The target was the sulfur relay protein TusB/DsrH from Pasteurellaceae: MLYTLSKAQYDLNELTPILAQITENDALVLWQDGVLLAVKYPQLFTKISHLFILTNDIEARGLSPLFKSITLTEFVKITETFYPQVAL

The starting binder was a 124-residue nanobody (VHH): EVQLVESGGGLVQPGGSLRLSCAASGFTIKKSQDIGWVRRAPGKGEELVARIIELLDRTSYADSVKGRFTISADISKNTAYLQMNSLRVEDTAVYYCARFNSNLDGYDIDAAYWGQGTLVTVSS

Structure prediction before any mutation:
């Protein structure tokens, strides 16, 4: 499975159990406004093996990523490995 | 129980080739993992020689080895490789395989797993 987060705000009571289901066979990508979650709530993501942040979106907001950042070309390669996609 | 075991080091003449291997045990190398080779020459500090994240087709090399060294991984064999060609006396070092933290930006020495090292001596 490929999970994506694109919004700056989520109900954490709903999001936290979903993130807890993510395994080593899954990936999570933060992009668009979702990159703000990595800065605001880094503790939500520390245990996720395949976590990526889109470089264009973190840099456009003037932020430094704590977590591994990827280009759009690299994001395409992730979609070829982890499927289907679930937009959260 | 996590181990990285390097092999393939030895004595070689300048201009020669060696292939270093890094066998993982206690875990499976995944395409998303950041695997690298670091060398330490006598009386010198550590140098990051090469890195690979196979999932991203991302490789990088120190300027001192570009065009001569090639990093690769074979997930089916749970092994990473460093092909070293056109070896020079200055490539003499202990070579360490490392697994860096896969979800952090860059690498974290405290979180990395390291092998015991394999000695490469380039000498006539």
């Amino acid at each position: 499975m490929l999970y994506t987060l694109s919004k700056a705000q989520y109900d954490l009571n709903e999001l936290t159990p979903i993130l807890a289901q993510i395994t080593e066979n899954d990936a999570l990508v933060l992009w668009q406004d979702g990159v703000l979650l990595a800065v605001k709530y880094p503790q939500l993501f520390t245990k996720i093996s395949h976590l990526f942040i889109l470089t264009n979106d973190i840099e456009a907001r003037g932020l430094s990523p704590l977590f591994k950042s990827i280009t759009l070309t690299e994001f395409v390669k992730i979609t070829e490995t982890f499927y289907p996609q679930v937009a959260l | 129980e996590v181990q990285l075991v390097e092999s393939g080091g030895g004595l070689v003449q300048p201009g020669g080739s060696l292939r270093l291997s890094c066998a993982a045990s206690g875990f499976t190398i995944k395409k998303s993992q950041d695997i690298g080779w670091v060398r330490r020459a006598p009386g010198k500090g550590e140098e990051l020689v090469a890195r690979i994240i196979e999932l991203l087709d991302r490789t990088s090399y120190a300027d001192s080895v570009k065009g001569r060294f090639t990093i690769s991984a074979d997930i089916s064999k749970n092994t990473a490789y460093l092909q070293m060609n056109s070896l020079r006396v200055e490539d003499t070092a202990v070579y360490y395989c490392a697994r860096f933290n896969s979800n952090l930006d860059g690498y974290d020495i405290d979180a990395a797993y390291w092998g015991q090292g394999t000695l490469v001596t380039v000498s006539s």

Residues are numbered sequentially along each chain, not by an antibody scheme. At the site, the binder's CDR2 lay against a helical face of the target carrying Glu74, Lys77, Ile78 and Thr81. CDR3 followed the target loop from Leu66 to Lys68, and CDR1 reached target His50 and Lys68. All structures and binding outcomes here are computer predictions, not measurements.

In trial 1, once Asn101His/Ser102Tyr was in the sequence, predicted affinity was lower. In CDR3, Asn101 had made no stable contact, while the Ser102 backbone had hydrogen-bonded to target Lys68. The variant could not be placed reliably, so the cause remained unclear and the starting design was kept.

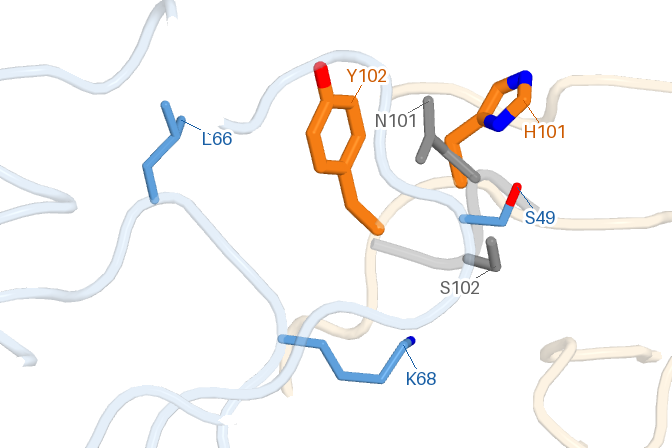
Asn101His/Ser102Tyr is overlaid on the earlier pose, with old side chains gray, new ones orange, and target Ser49, Leu66 and Lys68 blue. Dashes in these pictures mark polar contacts in a single prediction; some don't hold up in repeat predictions, and the text doesn't count them.

In trial 2, when Ser32Asp/Ser102Ile/Leu104Phe was introduced, modelled binding was weakened. Ser32 in CDR1 had hydrogen-bonded to target His50, and Leu104 in CDR3 had rested against target Leu66 and Phe67. No dependable complex emerged to show what the replacements did.

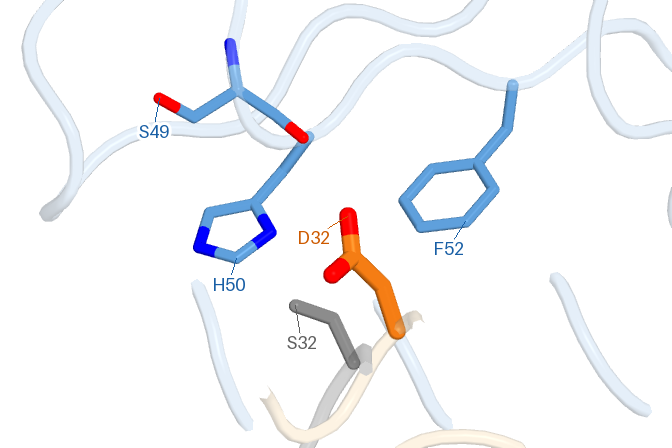
Ser32Asp is shown with target Ser49, His50 and Phe52.

In trial 3, the computed effect of Leu104Gly/Gly106Asp on binding was positive, and this became the best design so far. Gly104 exchanged leucine's nonpolar contacts for a backbone hydrogen bond to target Lys68, while binder Asp105 lost its backbone bond to target Leu66. Asp106 only grazed Lys68, where glycine had made no lasting contact. A more flexible CDR3 or a negative charge near the lysine may have helped.

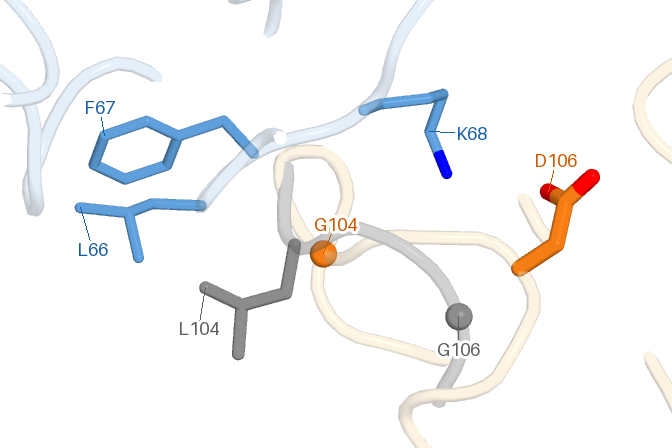
Leu104Gly/Gly106Asp is shown with target Leu66, Phe67 and Lys68.

In trial 4, Gly104Val/Asp105Pro made for a better predicted binder and was carried forward. Val104 kept the backbone bond to target Lys68. Whereas Asp105 had only brushed the target loop, Pro105 sat against its Leu66 and Phe67, and binder Leu55 gained contact with target Phe82. Proline's nonpolar ring plausibly suited this hydrophobic patch better than a carboxylate, and may also have steadied CDR3.

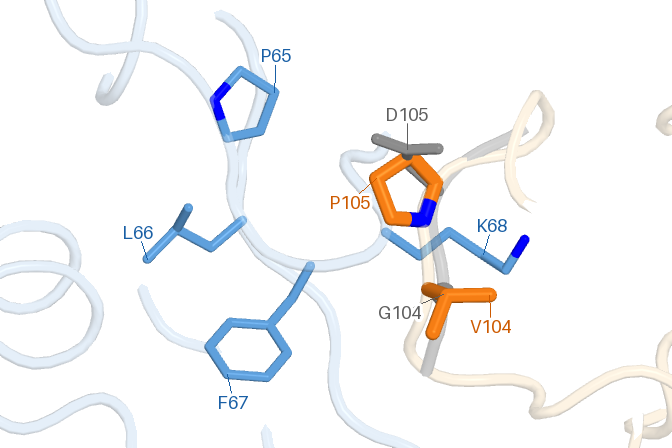
Gly104Val/Asp105Pro appears beside target Pro65, Leu66, Phe67 and Lys68.

In trial 5, Leu55Trp/Leu56Gln was predicted to be strongly affinity-reducing. In CDR2, Leu55 had covered target Ile78, Thr81 and Phe82, and Leu56 had lain against target Ile70, Glu74 and Ile78. The variant had no reliable placement, but a bulky indole and a polar amide may have been poor substitutes on this largely nonpolar surface.

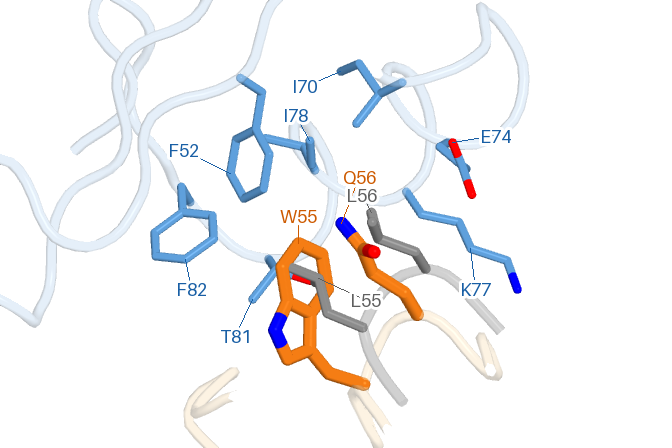
Leu55Trp/Leu56Gln is shown with target residues including Ile70, Ile78 and Phe82.

In trial 6, with Val104Tyr/Asp106Gln in the sequence, expected affinity was much lower. Tyr104 lost the backbone bond to target Lys68 and merely skimmed the loop. Asp106 formed a salt bridge with that lysine in the best design so far, whereas neutral Gln106 made no stable contact. Losing both links to Lys68 probably explained the drop.

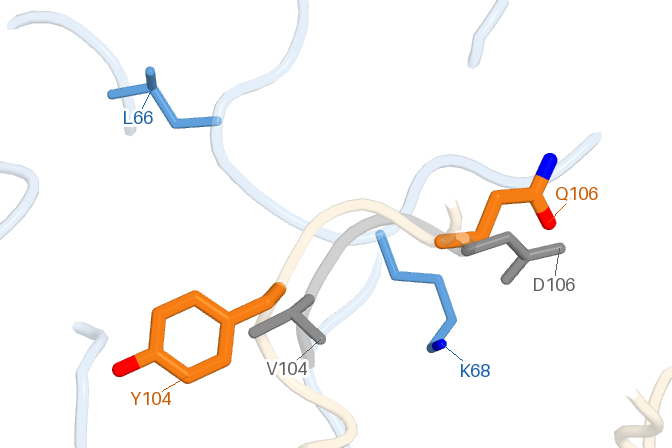
Val104Tyr/Asp106Gln appears beside target Leu66 and Lys68.

In trial 7, when Asn103Arg/Tyr107Arg was introduced into the best design so far, predicted binding was weakened. In CDR3, Asn103 had hydrogen-bonded to the target backbone at Thr46 and Ile48. Arg103 kept the Thr46 bond and the contacts with target Phe67 and Lys68 but lost the Ile48 bond, suggesting that the short amide fitted better. Arg107 also gave up tyrosine's faint contact with target Pro65.

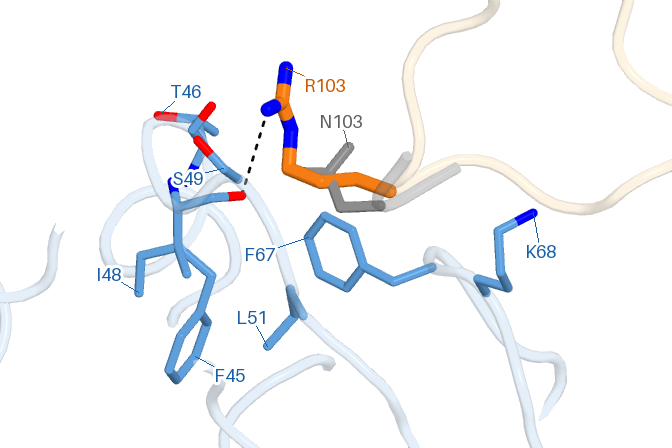
Asn103Arg is shown with target residues including Thr46, Ile48 and Phe67.

In trial 8, the modelled effect of Lys30Met/Tyr107Ile on binding was negative. Lys30 in CDR1 and Tyr107 in CDR3 had only grazed target Asn25 and Pro65, respectively, and neither replacement held a contact. Such marginal changes did not readily explain the result.

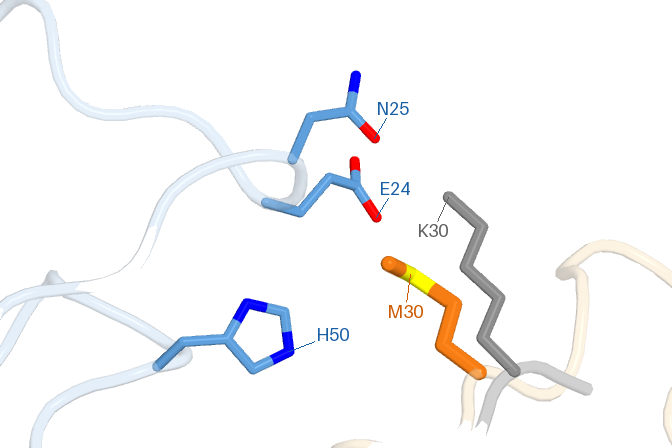
Lys30Met is shown with target Glu24, Asn25 and His50.

In trial 9, Lys31Leu/Ser102Gln/Asn103Tyr made for a much worse predicted binder. All three original residues had formed hydrogen bonds: Lys31 in CDR1 to target Thr81, Ser102 by now to the target backbone at Ser49, and Asn103 at Thr46 and Ile48. Disrupting this network may have been costly, although the variant's position was too uncertain to tell.

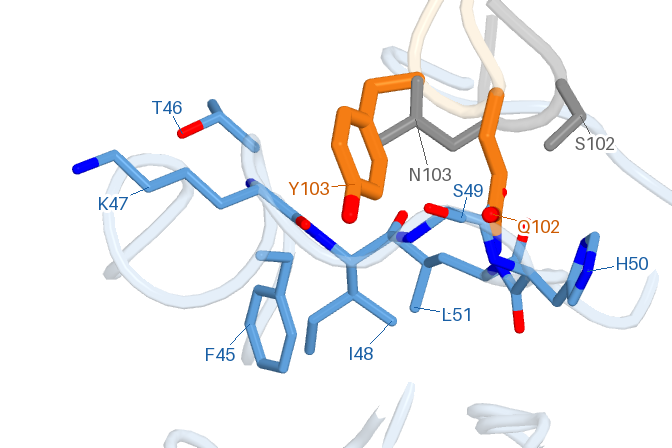
Ser102Gln/Asn103Tyr is overlaid on the earlier pose beside target Phe45 through Leu51.

In trial 10, Ser32Ile/Leu55Tyr was computed to be strongly affinity-reducing. Ile32 lost serine's hydrogen bond to target His50. Tyr55 still touched target Thr81 and Phe82 but traded Ile78 for Phe52, and binder Leu56 lost target Ile70. The larger ring may have unseated CDR2, though its effect could not be separated from that of the missing hydroxyl at position 32.

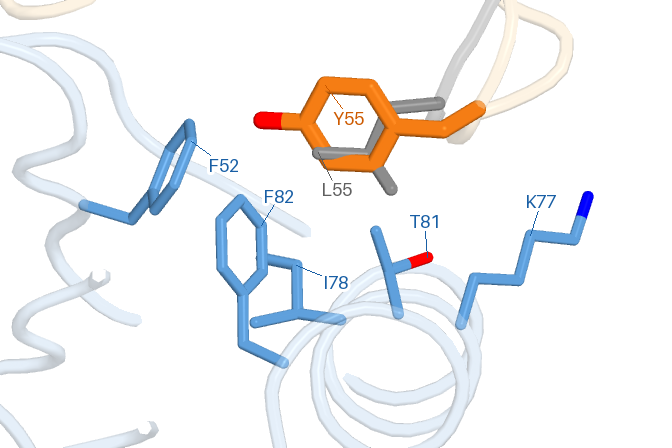
Leu55Tyr appears with target Phe52, Lys77, Ile78, Thr81 and Phe82.

In trial 11, once Ser32His/Val104Trp was in place, predicted affinity was lower. His32 leaned on target His50 without serine's hydrogen bond. Trp104 kept the backbone bond to target Lys68 and reached Thr46 and Phe67, while binder Asn103 shifted its packing from target Phe67 to Ile48. Binder Arg99 also gained a salt bridge to target Glu24, so added contacts alone did not ensure improvement.

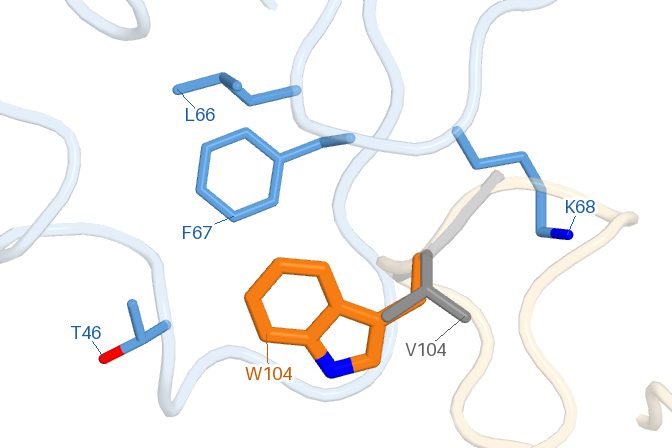
Val104Trp is shown with target Thr46, Leu66, Phe67 and Lys68.

In trial 12, when Ser32Thr/Ile53Leu/Ser102Thr was introduced, modelled binding improved, and all three edits were carried forward. Thr32 bonded to target His50 through its backbone and nestled against His50 and Phe82. In CDR2, Leu53 lay against target Lys68, which Ile53 had no longer touched consistently. Thr102 exchanged serine's bond to target Ser49 for packing against His50 and Phe52. Threonine's extra methyl group may have filled small gaps around His50, but no single edit could be credited.

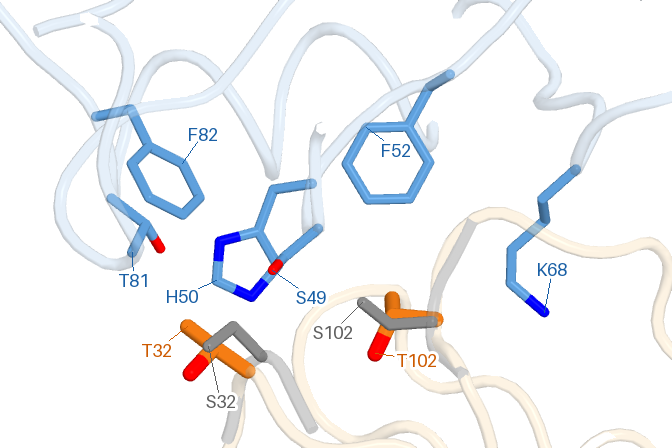
Ser32Thr/Ser102Thr appears with target residues including His50, Phe52 and Phe82.

In trial 13, the predicted effect of Leu56Met/Thr102Tyr on binding was strongly negative. Met56 extended leucine's packing to target Phe52 and Lys77 but lost the backbone bond to Lys77. Tyr102 touched target Ser49 and His50 and left Phe52. Next to it, binder Asn103 lost its bonds to target Thr46 and Ser49 and its contact with Phe67, suggesting that the ring had displaced this part of CDR3.

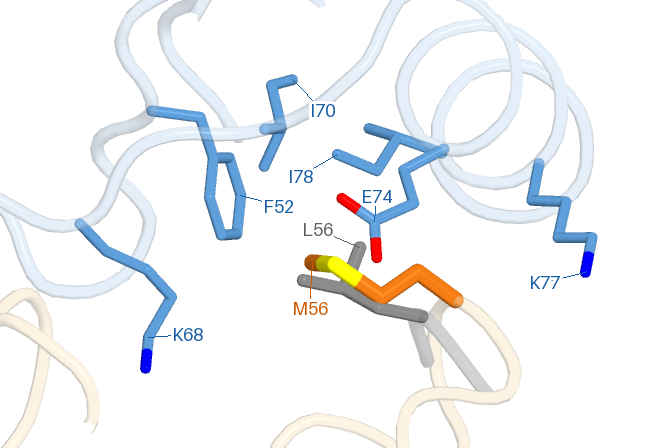
Leu56Met is shown with target residues including Phe52, Ile70 and Lys77.

In trial 14, Leu56Pro/Tyr107Leu made for a much worse modelled binder. Pro56 kept target Ile70 and Glu74 and gained Phe52, but lost Ile78 and the backbone bond to Lys77. Leu107 lacked tyrosine's light contact with target Pro65. In CDR1, Lys31 and Thr32 parted from target Thr81 and Phe82, respectively, so proline's constrained backbone may have shifted the binder beyond CDR2.

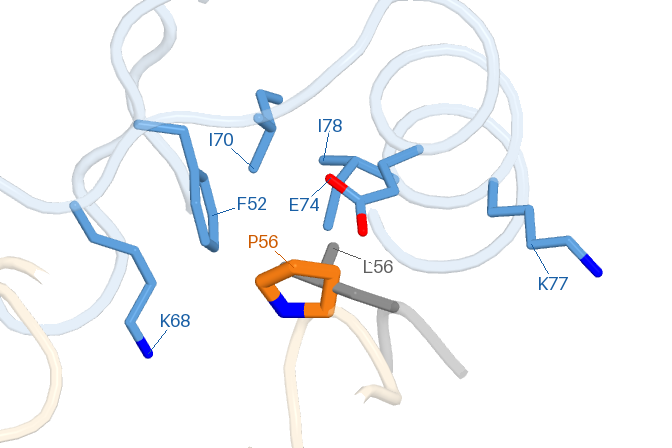
Leu56Pro appears with target residues including Ile70, Glu74 and Ile78.

In trial 15, Asp57Trp/Asn103Ile/Pro105Tyr was predicted to be strongly affinity-reducing. The edits removed the CDR2 carboxylate paired with target Lys77, the amide bonded to the target backbone, and the proline resting on target Leu66 and Phe67. Any of these losses could have mattered, and no trustworthy structure distinguished among them.

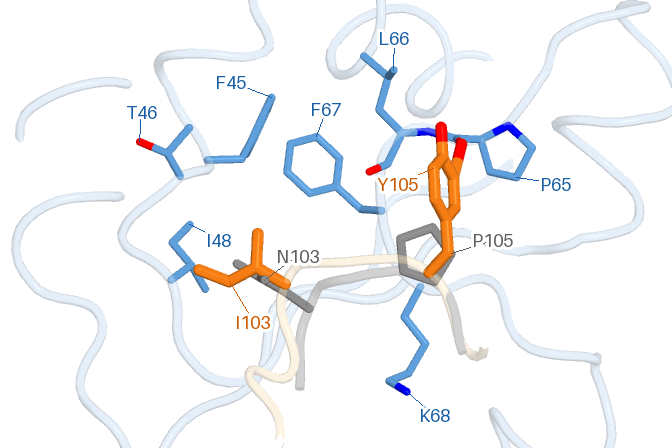
Asn103Ile/Pro105Tyr is shown with target residues including Thr46, Ile48, Leu66 and Phe67.

In trial 16, with Lys31Thr/Thr102Asn in the sequence, computed affinity was lower. Thr31 lost lysine's contacts with target Thr81, perhaps for lack of reach. Asn102 hydrogen-bonded to target His50 in place of threonine's packing against His50 and Phe52. Binder Leu56 also lost target Ile70, and binder Asn103 its backbone bond to target Ser49.

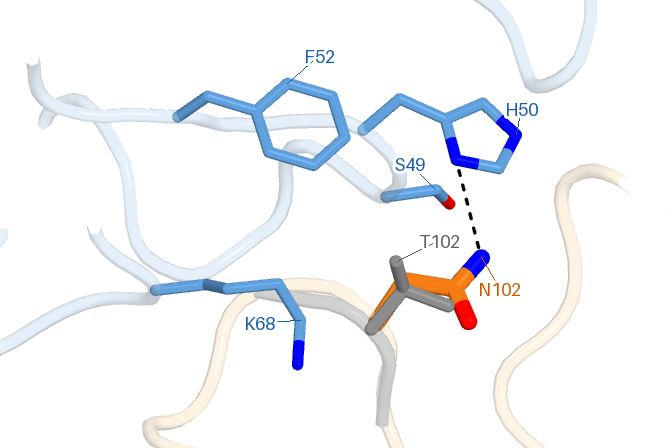
Thr102Asn appears beside target Ser49, His50, Phe52 and Lys68.

The best design overall came from trial 12, carried Ser32Thr/Ile53Leu/Ser102Thr/Leu104Val/Asp105Pro/Gly106Asp, and was predicted to bind far better than the start, with a confidently modelled interface: EVQLVESGGGLVQPGGSLRLSCAASGFTIKKTQDIGWVRRAPGKGEELVARILELLDRTSYADSVKGRFTISADISKNTAYLQMNSLRVEDTAVYYCARFNTNVPDYDIDAAYWGQGTLVTVSS

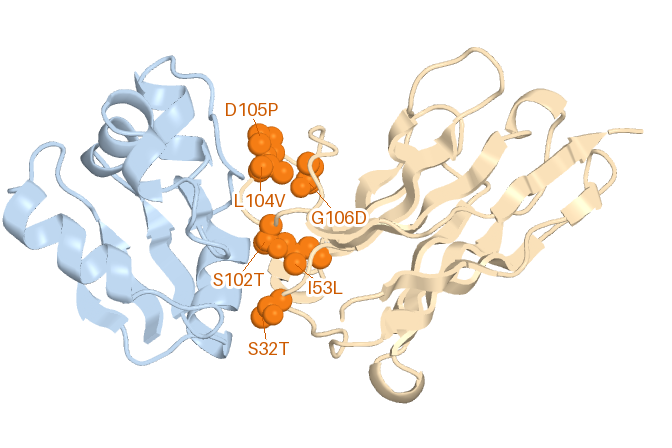
The final complex is shown with the target pale blue, the binder pale orange, and side chains that differ from the start as orange spheres.

For this target, the predictions favored compact nonpolar side chains on two patches. Binder Leu55 and Leu56 covered the surface formed by target Phe52, Ile70, Ile78 and Phe82, while binder Pro105 covered target Leu66 and Phe67. They also favored complementary charges: binder Asp34 and Asp106 for target Lys68, binder Asp57 for target Lys77, and binder Arg58 for target Glu74. Leu53 and the Val104 backbone gave the binder further holds on Lys68. The preferred polar residues on the binder were Asn103 against the target backbone, Lys31 reaching target Thr81, and threonines at 32 and 102 beside target His50.

The predictions disfavored designs with aromatic residues at binder positions 55, 102 or 104, anything larger than threonine at 32 or 102, or replacements for Lys31, Leu56, Asn103 or Tyr107. Because every trial combined edits, these preferences remained inferences about individual positions, but they pointed toward modest side chains that preserve the hydrogen bonds and salt bridges.